Substitutions in a nanobody against a DUF1858 protein

The target is a DUF1858 domain-containing protein from Candidatus Peregrinibacteria.

Target sequence: MHSVTSKPIQRNMRVIDVIALVPGAESLFLEYGLHCVRCSLNTVETLEEGCLGHGMNEEDIDDLIGDLNELFFCQPKRPEKITVTKAGAEALAHVLQKEEDVQQNFVMTFDGRGSFCLECGEEKSVEGHVFFHPDVPNMCIVVDDRILRRIGGAVIDVREGRFTLDIPGDEKCCEEKECTCE

Starting nanobody, numbered sequentially: QVQLQESGGGLVQAGGSLRLSCTTSGLTSSIAILSWFRQAPGEEREFVGAIIESNGSTDYADSVKGRFTISRDNAKNTFYLQMNSLKTEDTAVYYCAAELLGRIRFDRDSQYWGQGTQVTVSS

Folding the sequences together gives this model.
Amino acid sequence: MHSVTSKPIQRNMRVIDVIALVPGAESLFLEYGLHCVRCSLNTVETLEEGCLGHGMNEEDIDDLIGDLNELFFCQPKRPEKITVTKAGAEALAHVLQKEEDVQQNFVMTFDGRGSFCLECGEEKSVEGHVFFHPDVPNMCIVVDDRILRRIGGAVIDVREGRFTLDIPGDEKCCEEKECTCE
Amino acid sequence: QVQLQESGGGLVQAGGSLRLSCTTSGLTSSIAILSWFRQAPGEEREFVGAIIESNGSTDYADSVKGRFTISRDNAKNTFYLQMNSLKTEDTAVYYCAAELLGRIRFDRDSQYWGQGTQVTVSS
């Protein structure tokens, strides 16, 4: 059992990862005077570091963390599962084929750019909910509770040489990606 | 620095053949998927085909299937696009793109891209 605390958002989390988990986090940062958080793309700045760098005292930091956790838990309820298509699962299994005698999995984690990615994981260190396509049982994907709450109902597929993650109910811009600070 | 460089483009008559190369350097990890795309003036970038490095599996757009073949030179970290039976509508700038092993990203900016090479097919 992995430990799911009543405060999944903590001071030592990177700002960019909080943005991935908590819809509305950027607006909340602006209310606290924290601007251009995405503009520091090559930084590993934590919530605490960002807050202290903007002159927030300990009480203000605690208030922000509390508000972020409230936003996290107020997200719309999502299915407690994800789906990987047969094509997606087969393509992911092909990526792992170099070590066929080792049971392999992917772990859904933060991409450091405000979203999620899959990393190869060791079977023993895997914590979370396990998903796979029944026709490809040798490849599975592990998703922890926090991420599953954010992406539940998502579909992983492969199209035109790349992998896709389709999260239902997320409004997507049909134009360029989210803005830069320029 | 991961860098991809296309070469081998040029002018060719319809019905002819051309082989493009994609040379990779500065890789931080092995290539998982190598893809070819093309873009004609005023059009969106179009998928041409891809190869999964680990087992050689390939996939192609319907418009090029049977005419184009992707392969790899294991000794040189070079990937090829063999283009046969070329048509005037194959005229475009051709790009290679790579997904690396280790992290599978879902955004369209996750791939590394080359600068492109022009292919012009004359009637």
């Amino acid at each position: 059992m992995h430990s799911v605390t009543s405060k999944p958002i903590q001071r030592n989390m990177r700002v960019i990862d909080v943005i991935a988990l908590v819809p509305g986090a950027e607006s909340l940062f602006l209310e606290y005077g924290l601007h251009c958080v995405r503009c520091s793309l090559n930084t590993v700045e934590t919530l605490e570091e960002g807050c202290l760098g903007h002159g927030m005292n300990e009480e203000d930091i605690d208030d922000l963390i509390g508000d972020l956790n409230e936003l996290f838990f107020c997200q719309p309820k999502r299915p407690e599962k994800i789906t990987v298509t047969k094509a997606g699962a087969e393509a992911l299994a092909h990526v792992l084929q170099k070590e066929e005698d080792v049971q392999q999995n992917f772990v859904m984690t933060f991409d450091g750019r405000g979203s999620f990615c899959l990393e190869c994981g060791e079977e023993k260190s895997v914590e979370g909910h396990v998903f796979f396509h029944p026709d490809v049982p040798n490849m599975c994907i592990v998703v922890d509770d926090r991420i599953l709450r954010r992406i539940g109902g998502a579909v992983i597929d492969v199209r035109e040489g790349r992998f896709t993650l389709d999260i239902p109910g997320d409004e997507k811009c049909c134009e360029e990606k989210e803005c830069t600070c320029e | 620095q991961v860098q991809l460089q296309e070469s081998g483009g040029g002018l060719v008559q319809a019905g002819g053949s051309l082989r493009l190369s994609c040379t990779t350097s500065g890789l931080t990890s092995s290539i998982a998927i190598l893809s070819w795309f093309r873009q004609a003036p005023g059009e969106e970038r179009e998928f041409v085909g891809a190869i999964i490095e680990s087992n050689g599996s390939t996939d192609y757009a319907d418009s090029v299937k049977g005419r184009f073949t992707i392969s790899r030179d294991n000794a040189k970290n070079t990937f090829y696009l063999q283009m046969n039976s070329l048509k005037t509508e194959d005229t475009a700038v051709y790009y290679c793109a790579a997904e690396l092993l280790g992290r599978i990203r879902f955004d369209r900016d996750s791939q590394y891209w080359g600068q492109g090479t022009q292919v012009t097919v004359s009637s």

All structures and binding effects described here are computed predictions, not measurements.

We begin with p.Ala32Leu in the binder's CDR1, where alanine only grazes target Val95. Carrying it, the binder is predicted to bind much like the parent sequence, which is retained. Leucine rests against target Val95 and Phe163, but binder Ser54 and Arg103 lose hydrogen bonds to the target backbone, perhaps cancelling the gain.

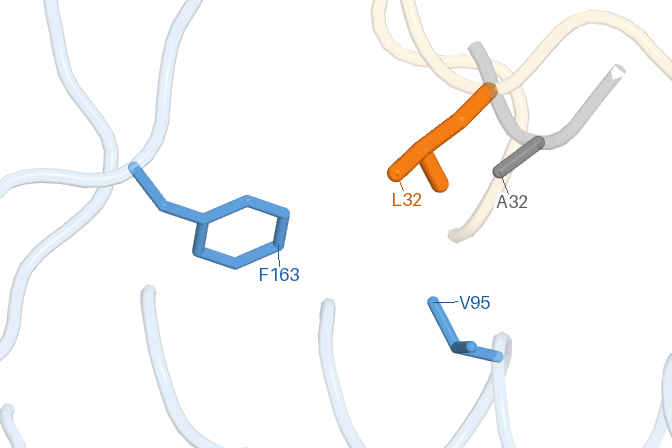
The p.Ala32Leu site beside target Val95 and Phe163, with the old side chain gray, the new one orange and target residues blue. Throughout, dashed lines are the polar contacts of just the one model drawn; some don't hold up in repeat predictions, and the text doesn't count them.

Next is p.Ser35Tyr, at a CDR1 serine that just reaches target Gly161. This form is predicted to grip the target less tightly and is dropped. It has no reliable modelled placement, so I can only suggest that the ring is too bulky here.

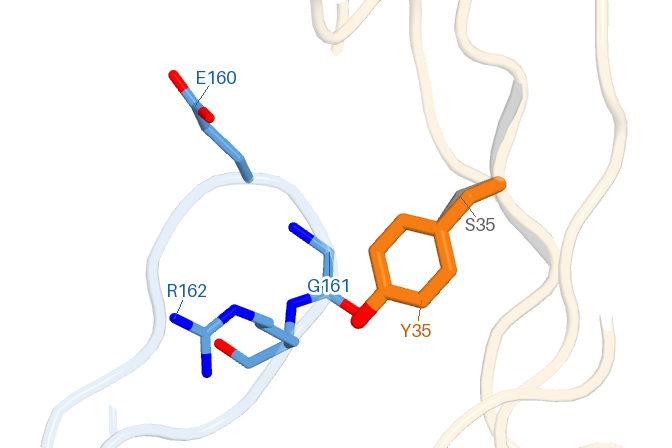
The p.Ser35Tyr variant laid onto the earlier pose, with target Glu160, Gly161 and Arg162.

In CDR3, p.Asp107Glu/p.Arg108Gln changes an aspartate that forms a salt bridge with target Arg113 near target Asp111, and an arginine lying against target Arg162. The pair likely disfavors complex formation and is set aside. The pose is uncertain, and neither substitution can be blamed individually.

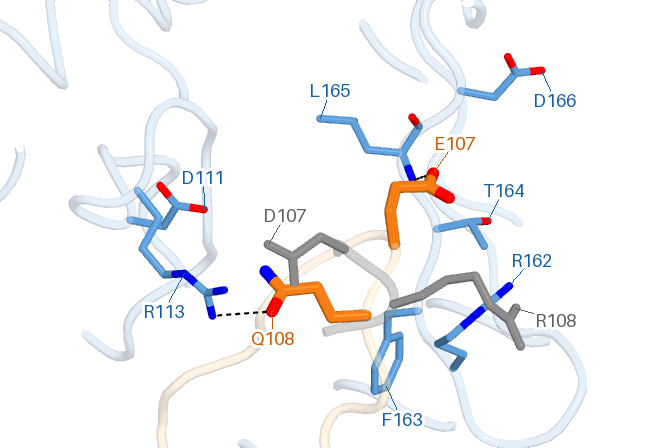
The p.Asp107Glu/p.Arg108Gln sites with target Asp111, Arg113 and Arg162 through Asp166.

The variant p.Ile33Tyr/p.Ser54Ile replaces an isoleucine seated on target Gly161 and Phe163, and a CDR2 serine hydrogen-bonded to the backbone of target His94. With both, the binder's predicted hold loosens, so the parent sequence stays. No dependable pose emerges; crowding at 33 and loss of the hydroxyl at 54 are both plausible causes.

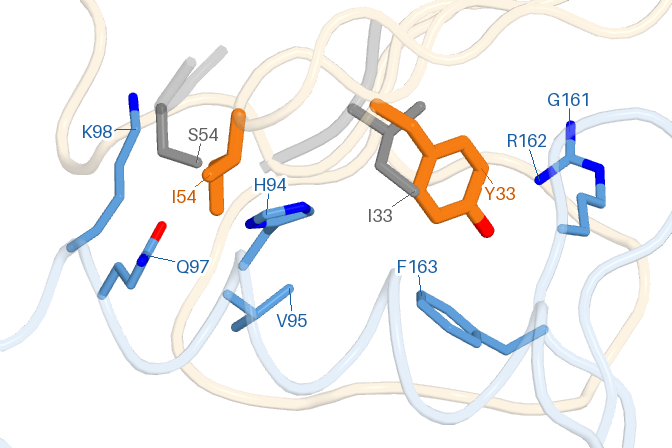
The p.Ile33Tyr/p.Ser54Ile sites with target residues including His94, Gly161 and Phe163.

The substitution p.Ile33Lys alters that same contact with target Gly161 and Phe163 on its own. Carrying it, the binder is expected to bind worse than the parent sequence, and it is discarded. Its placement is unresolved, but a charged amine would probably be costly in a spot that suits a branched hydrocarbon.

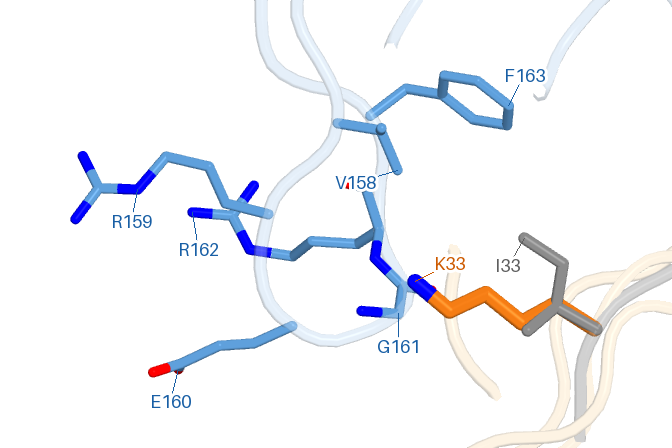
The p.Ile33Lys variant laid onto the earlier pose, with target Val158 through Phe163.

With p.Arg108Pro we return to the binder arginine pressed against the similarly positive target Arg162. The proline form is predicted to grip more tightly and becomes the parent sequence. Proline keeps the contact without the charge, and binder Asp107 no longer sits close to target Asp111. Relief of repulsion is a likely reason. The earlier glutamine also removed this charge, though, so either its companion substitution masked the benefit or proline's stiffening of the loop matters too.

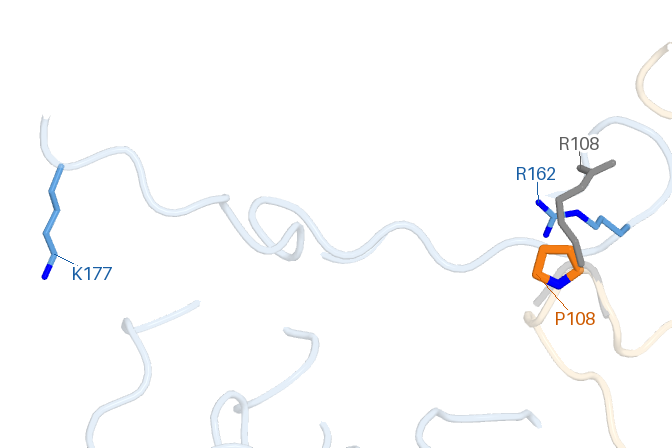
The p.Arg108Pro site with target Arg162 and Lys177.

Next, p.Ser54Arg replaces a serine that now leans on target His94. It likely leaves complex formation about unaffected and is not kept. Arginine hydrogen-bonds to the backbone of target His94, Leu96 and Lys98 and lies along Leu96 and Gln97, while binder Ile52 meets His94. The cost of ordering and desolvating a long side chain may offset these additions.

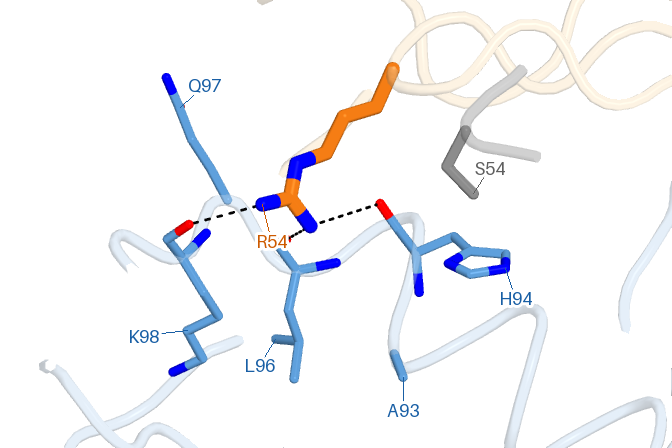
The p.Ser54Arg site with target Ala93, His94, Leu96, Gln97 and Lys98.

The variant p.Ser54Asp/p.Glu99Asp changes that serine beside target His94 and shortens a CDR3 glutamate that brushes target Gly161 and Arg162. With it, the modelled hold loosens, and the pair is dropped. Asp54 gains a salt bridge to target Lys98, while Asp99 retains only a slight touch on Gly161. The bridge may not repay desolvation, or position 99 may need its length.

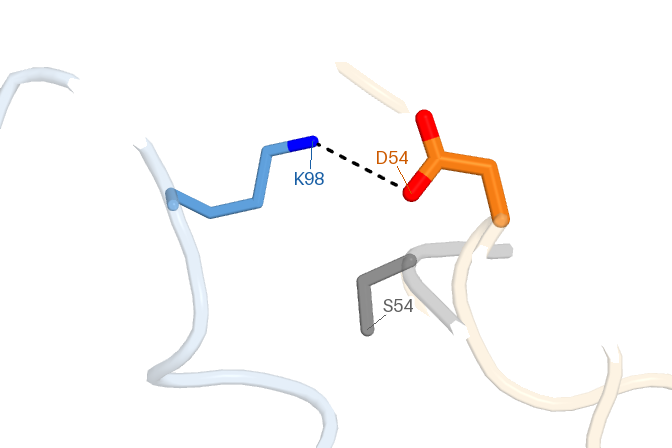
The p.Ser54Asp site with target Lys98, the old binder laid onto the new pose.

In CDR1, p.Ser30Gln alters a residue with no persistent target contact. Carrying it, the binder is predicted to bind like the parent sequence, which stands. Glutamine finds no lasting partner either, which presumably explains the indifference.

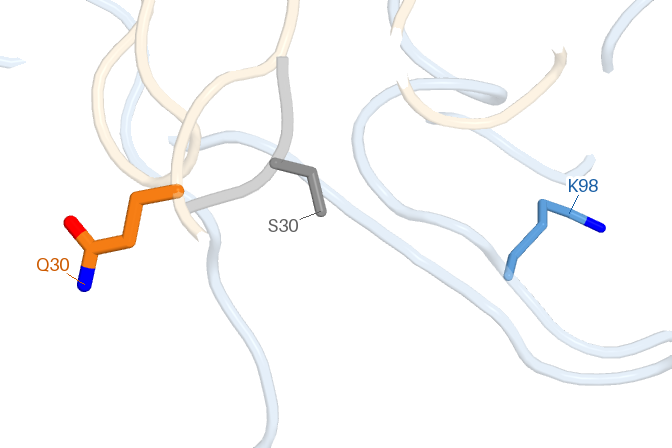
The p.Ser30Gln site with target Lys98.

The substitution p.Ser54Ala removes the hydroxyl from the serine against target His94. This form is computed to grip more tightly and is carried forward. Alanine sits against target Lys98, and a main-chain hydrogen bond between binder Gly102 and target Cys120 disappears. These contacts do not readily explain the gain.

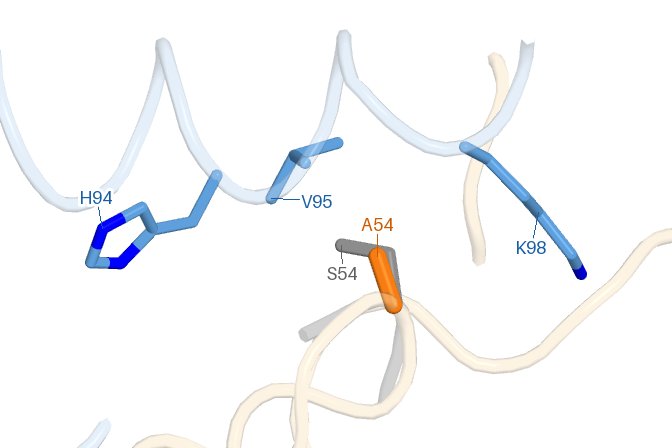
The p.Ser54Ala site with target His94, Val95 and Lys98, the old binder laid onto the new pose.

In p.Glu53Gln/p.Ile104Leu, the glutamate has no stable partner, whereas the CDR3 isoleucine nestles among target Phe106, Leu118 and Phe163 and pairs with the Leu118 backbone. The change likely has little effect on complex formation and is not adopted. Gln53 remains free. Leu104 keeps the backbone bond and both phenylalanines but loses its packing with Leu118, and binder Arg105 meets target Asp111. A similar aliphatic side chain seems tolerable at 104.

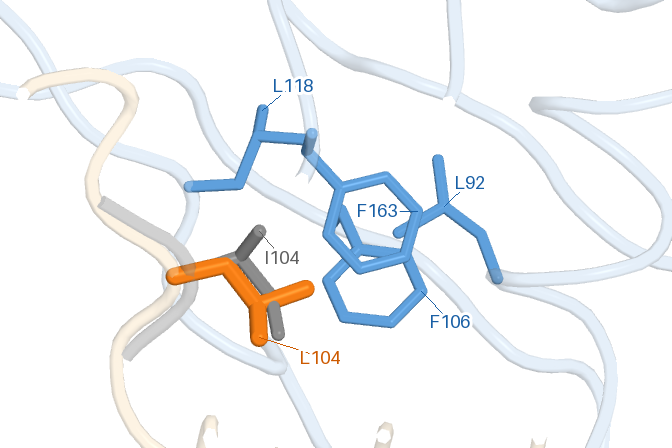
The p.Ile104Leu site with target Leu92, Phe106, Leu118 and Phe163.

Then p.Ala54Ser/p.Leu100Ser restores serine where alanine touches target Lys98, and replaces a CDR3 leucine that has no consistent contact. With these, the predicted hold tightens, giving a new parent sequence. Ser54 now hydrogen-bonds to the backbone of target Glu90, in a helix. Binder Ala32 gains target Phe163, and binder Ile33 gains target Ala91 and Val158. Ser100 itself stays off the target, but it is the only difference from the earlier Ser54 parent sequence, so it may help the loops settle differently.

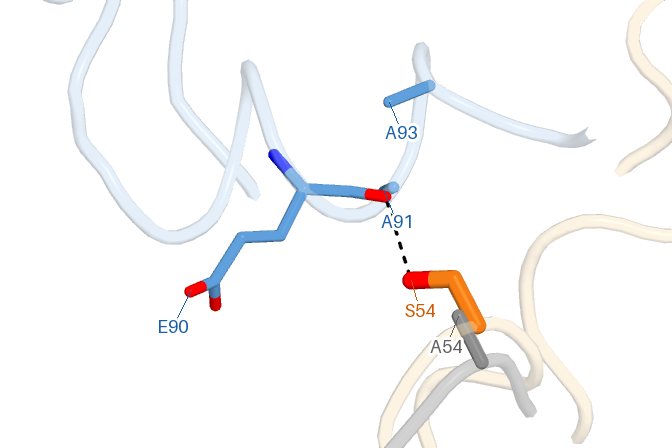
The p.Ala54Ser site with target Glu90, Ala91 and Ala93, the old binder laid onto the new pose.

The variant p.Ser57Arg/p.Phe106Leu changes a CDR2 serine skimming target Glu90 and a CDR3 phenylalanine lodged among target strand residues Met108, Phe116 through Leu118, and Phe163 through Leu165. Carrying both, the binder is predicted to bind far worse than the parent sequence, and they are discarded. Arg57 scarcely reaches target His94. Leu106 gains backbone bonds to Phe116 and Leu165 but loses Phe163 and Thr164. The binder shifts, making some fresh contacts while giving up the recent CDR1 gains. I suspect leucine underfills the pocket, although this variant does not isolate it.

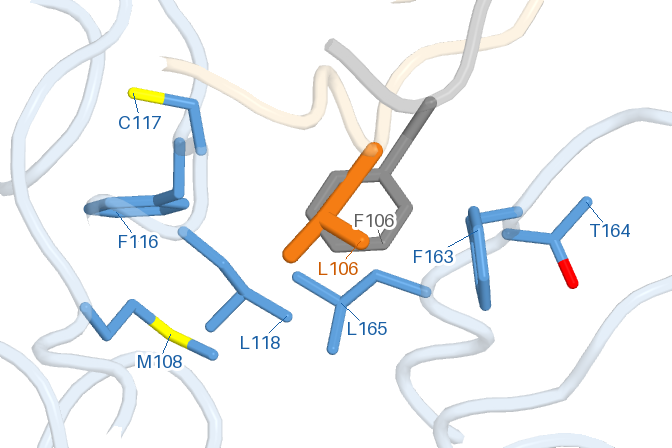
The p.Phe106Leu site with target Met108, Phe116 through Leu118, and Phe163 through Leu165.

In p.Ser29Asp/p.Ala32Arg, the serine's backbone hydrogen-bonds to target His94 and the alanine rests on target Phe163. This form is expected to grip far less tightly and is dropped. It cannot be placed with confidence. Since leucine was tolerated at 32 in the starting sequence, arginine's charge or greater length may be the trouble, though Asp29 could contribute.

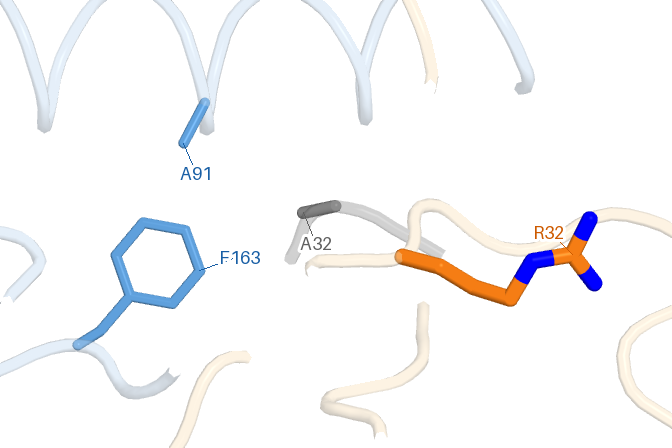
The p.Ala32Arg site with target Ala91 and Phe163.

Now p.Ser54Ala comes again, this time removing a serine bonded to the backbone of target Glu90. It likely disfavors complex formation strongly, so serine stays. Alanine touches target Glu90 and His94 but lacks the hydrogen bond, and binder Ile33 loses target Ala91. The same substitution helped when the binder had Leu100, so the hydroxyl apparently becomes valuable in the arrangement that comes with Ser100.

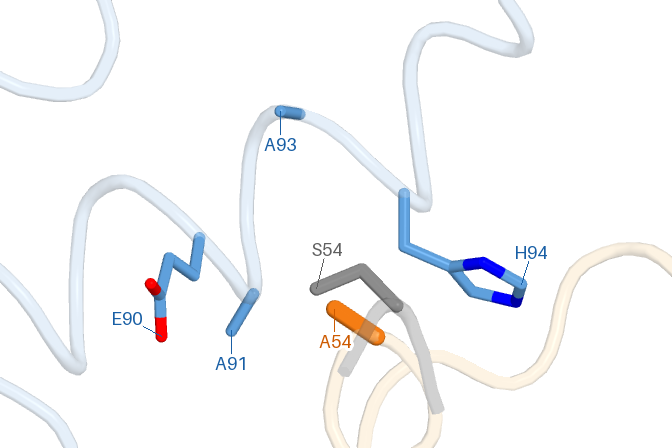
The p.Ser54Ala site with target Glu90, Ala91, Ala93 and His94.

The substitution p.Glu99Leu replaces a glutamate now lying against target Arg162 and Phe163. With it, the computed hold loosens greatly, and it is not kept. Leucine retains only Phe163, while binder Ala32, Ile33 and Ser54 lose their respective contacts with target Phe163, Ala91 and Glu90. Glutamate probably suits the positive neighborhood of Arg162 and helps position the other loops.

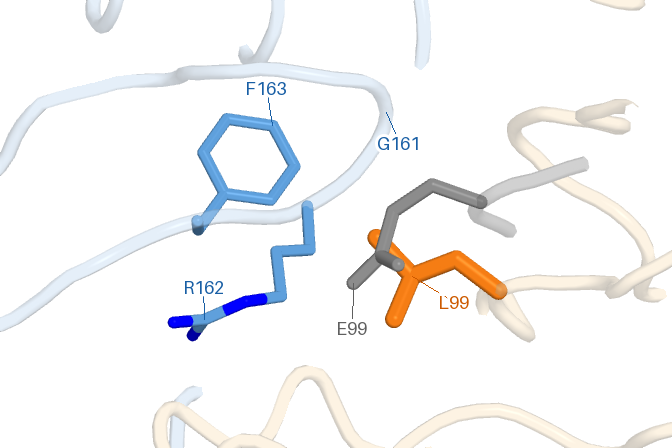
The p.Glu99Leu site with target Gly161, Arg162 and Phe163.

The variant p.Ile33Arg/p.Ile104Arg changes two isoleucines that share target Phe163, the first also touching target Ala91, Val158 and Gly161, the second Leu118. Carrying the arginines, the binder is predicted to bind far worse than the parent sequence, which is retained. There is no trustworthy pose, but burying charge on this nonpolar surface is a likely cause, consistent with Lys33 earlier.

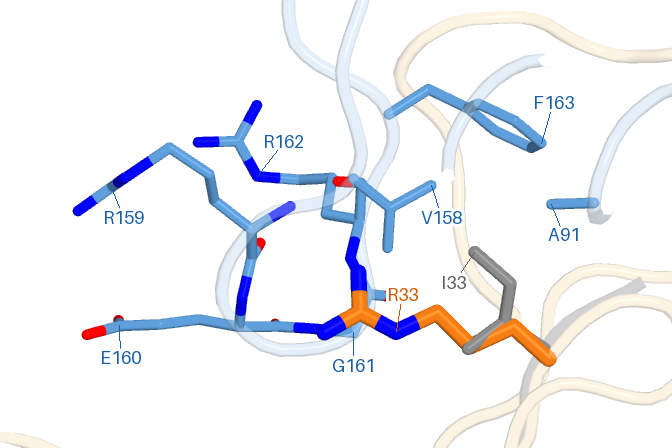
The p.Ile33Arg site, the variant laid onto the earlier pose, with target Ala91 and Val158 through Phe163.

In p.Gly102Val/p.Arg103Ser, the glycine lightly touches target Glu119 and Cys120, while the arginine lies over target Cys117 and forms a salt bridge with Glu119. This form is predicted to grip more tightly and is kept. Both new residues make only glancing contacts. The Glu119 bridge goes, as does the one between binder Asp107 and target Arg113, while binder Ile104 gains target Phe106. The loop may seat its hydrophobic residues better, but neither substitution can be credited alone.

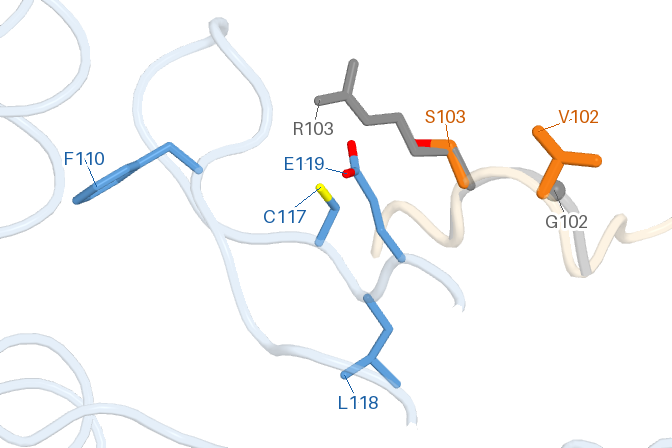
The p.Gly102Val/p.Arg103Ser sites with target Phe110, Cys117, Leu118 and Glu119.

The best design overall carries p.Leu100Ser/p.Gly102Val/p.Arg103Ser/p.Arg108Pro. It is predicted to bind far better than the starting nanobody, with a confidently modelled interface.

Final sequence: QVQLQESGGGLVQAGGSLRLSCTTSGLTSSIAILSWFRQAPGEEREFVGAIIESNGSTDYADSVKGRFTISRDNAKNTFYLQMNSLKTEDTAVYYCAAESLVSIRFDPDSQYWGQGTQVTVSS

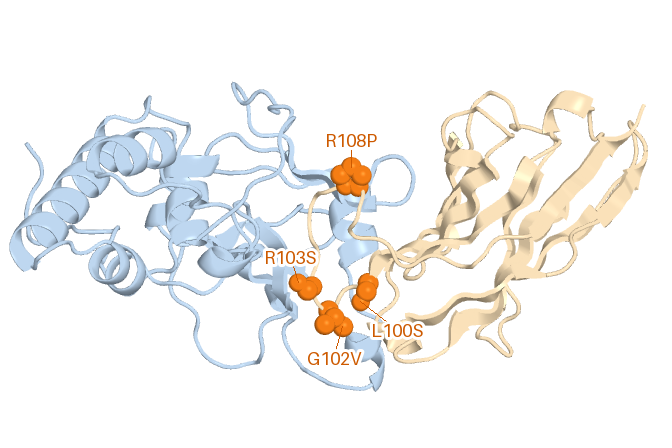
The final complex, with the target pale blue, the binder pale orange and side chains that differ from the start as orange spheres.

The predictions favor a binder built around hydrophobic contact with the target's strands, especially Leu118 and Phe163. That means keeping the aromatic ring at binder 106, an aliphatic residue at 104 whose backbone pairs with target Leu118, isoleucine at 33 and a nonpolar residue at 32. Around this core they favor binder Glu99 and Pro108 beside target Arg162, Ser54 bonding to the target Glu90 backbone when Ser100 is present, and Val102 together with Ser103.

They argue against positive charge on the hydrophobic patch or facing target Arg162, a bulky ring at binder 35, and leucine at 99. Extra hydrogen bonds and salt bridges at the rim do not reliably improve predicted binding, and a preference such as that at 54 is worth checking again whenever another loop changes.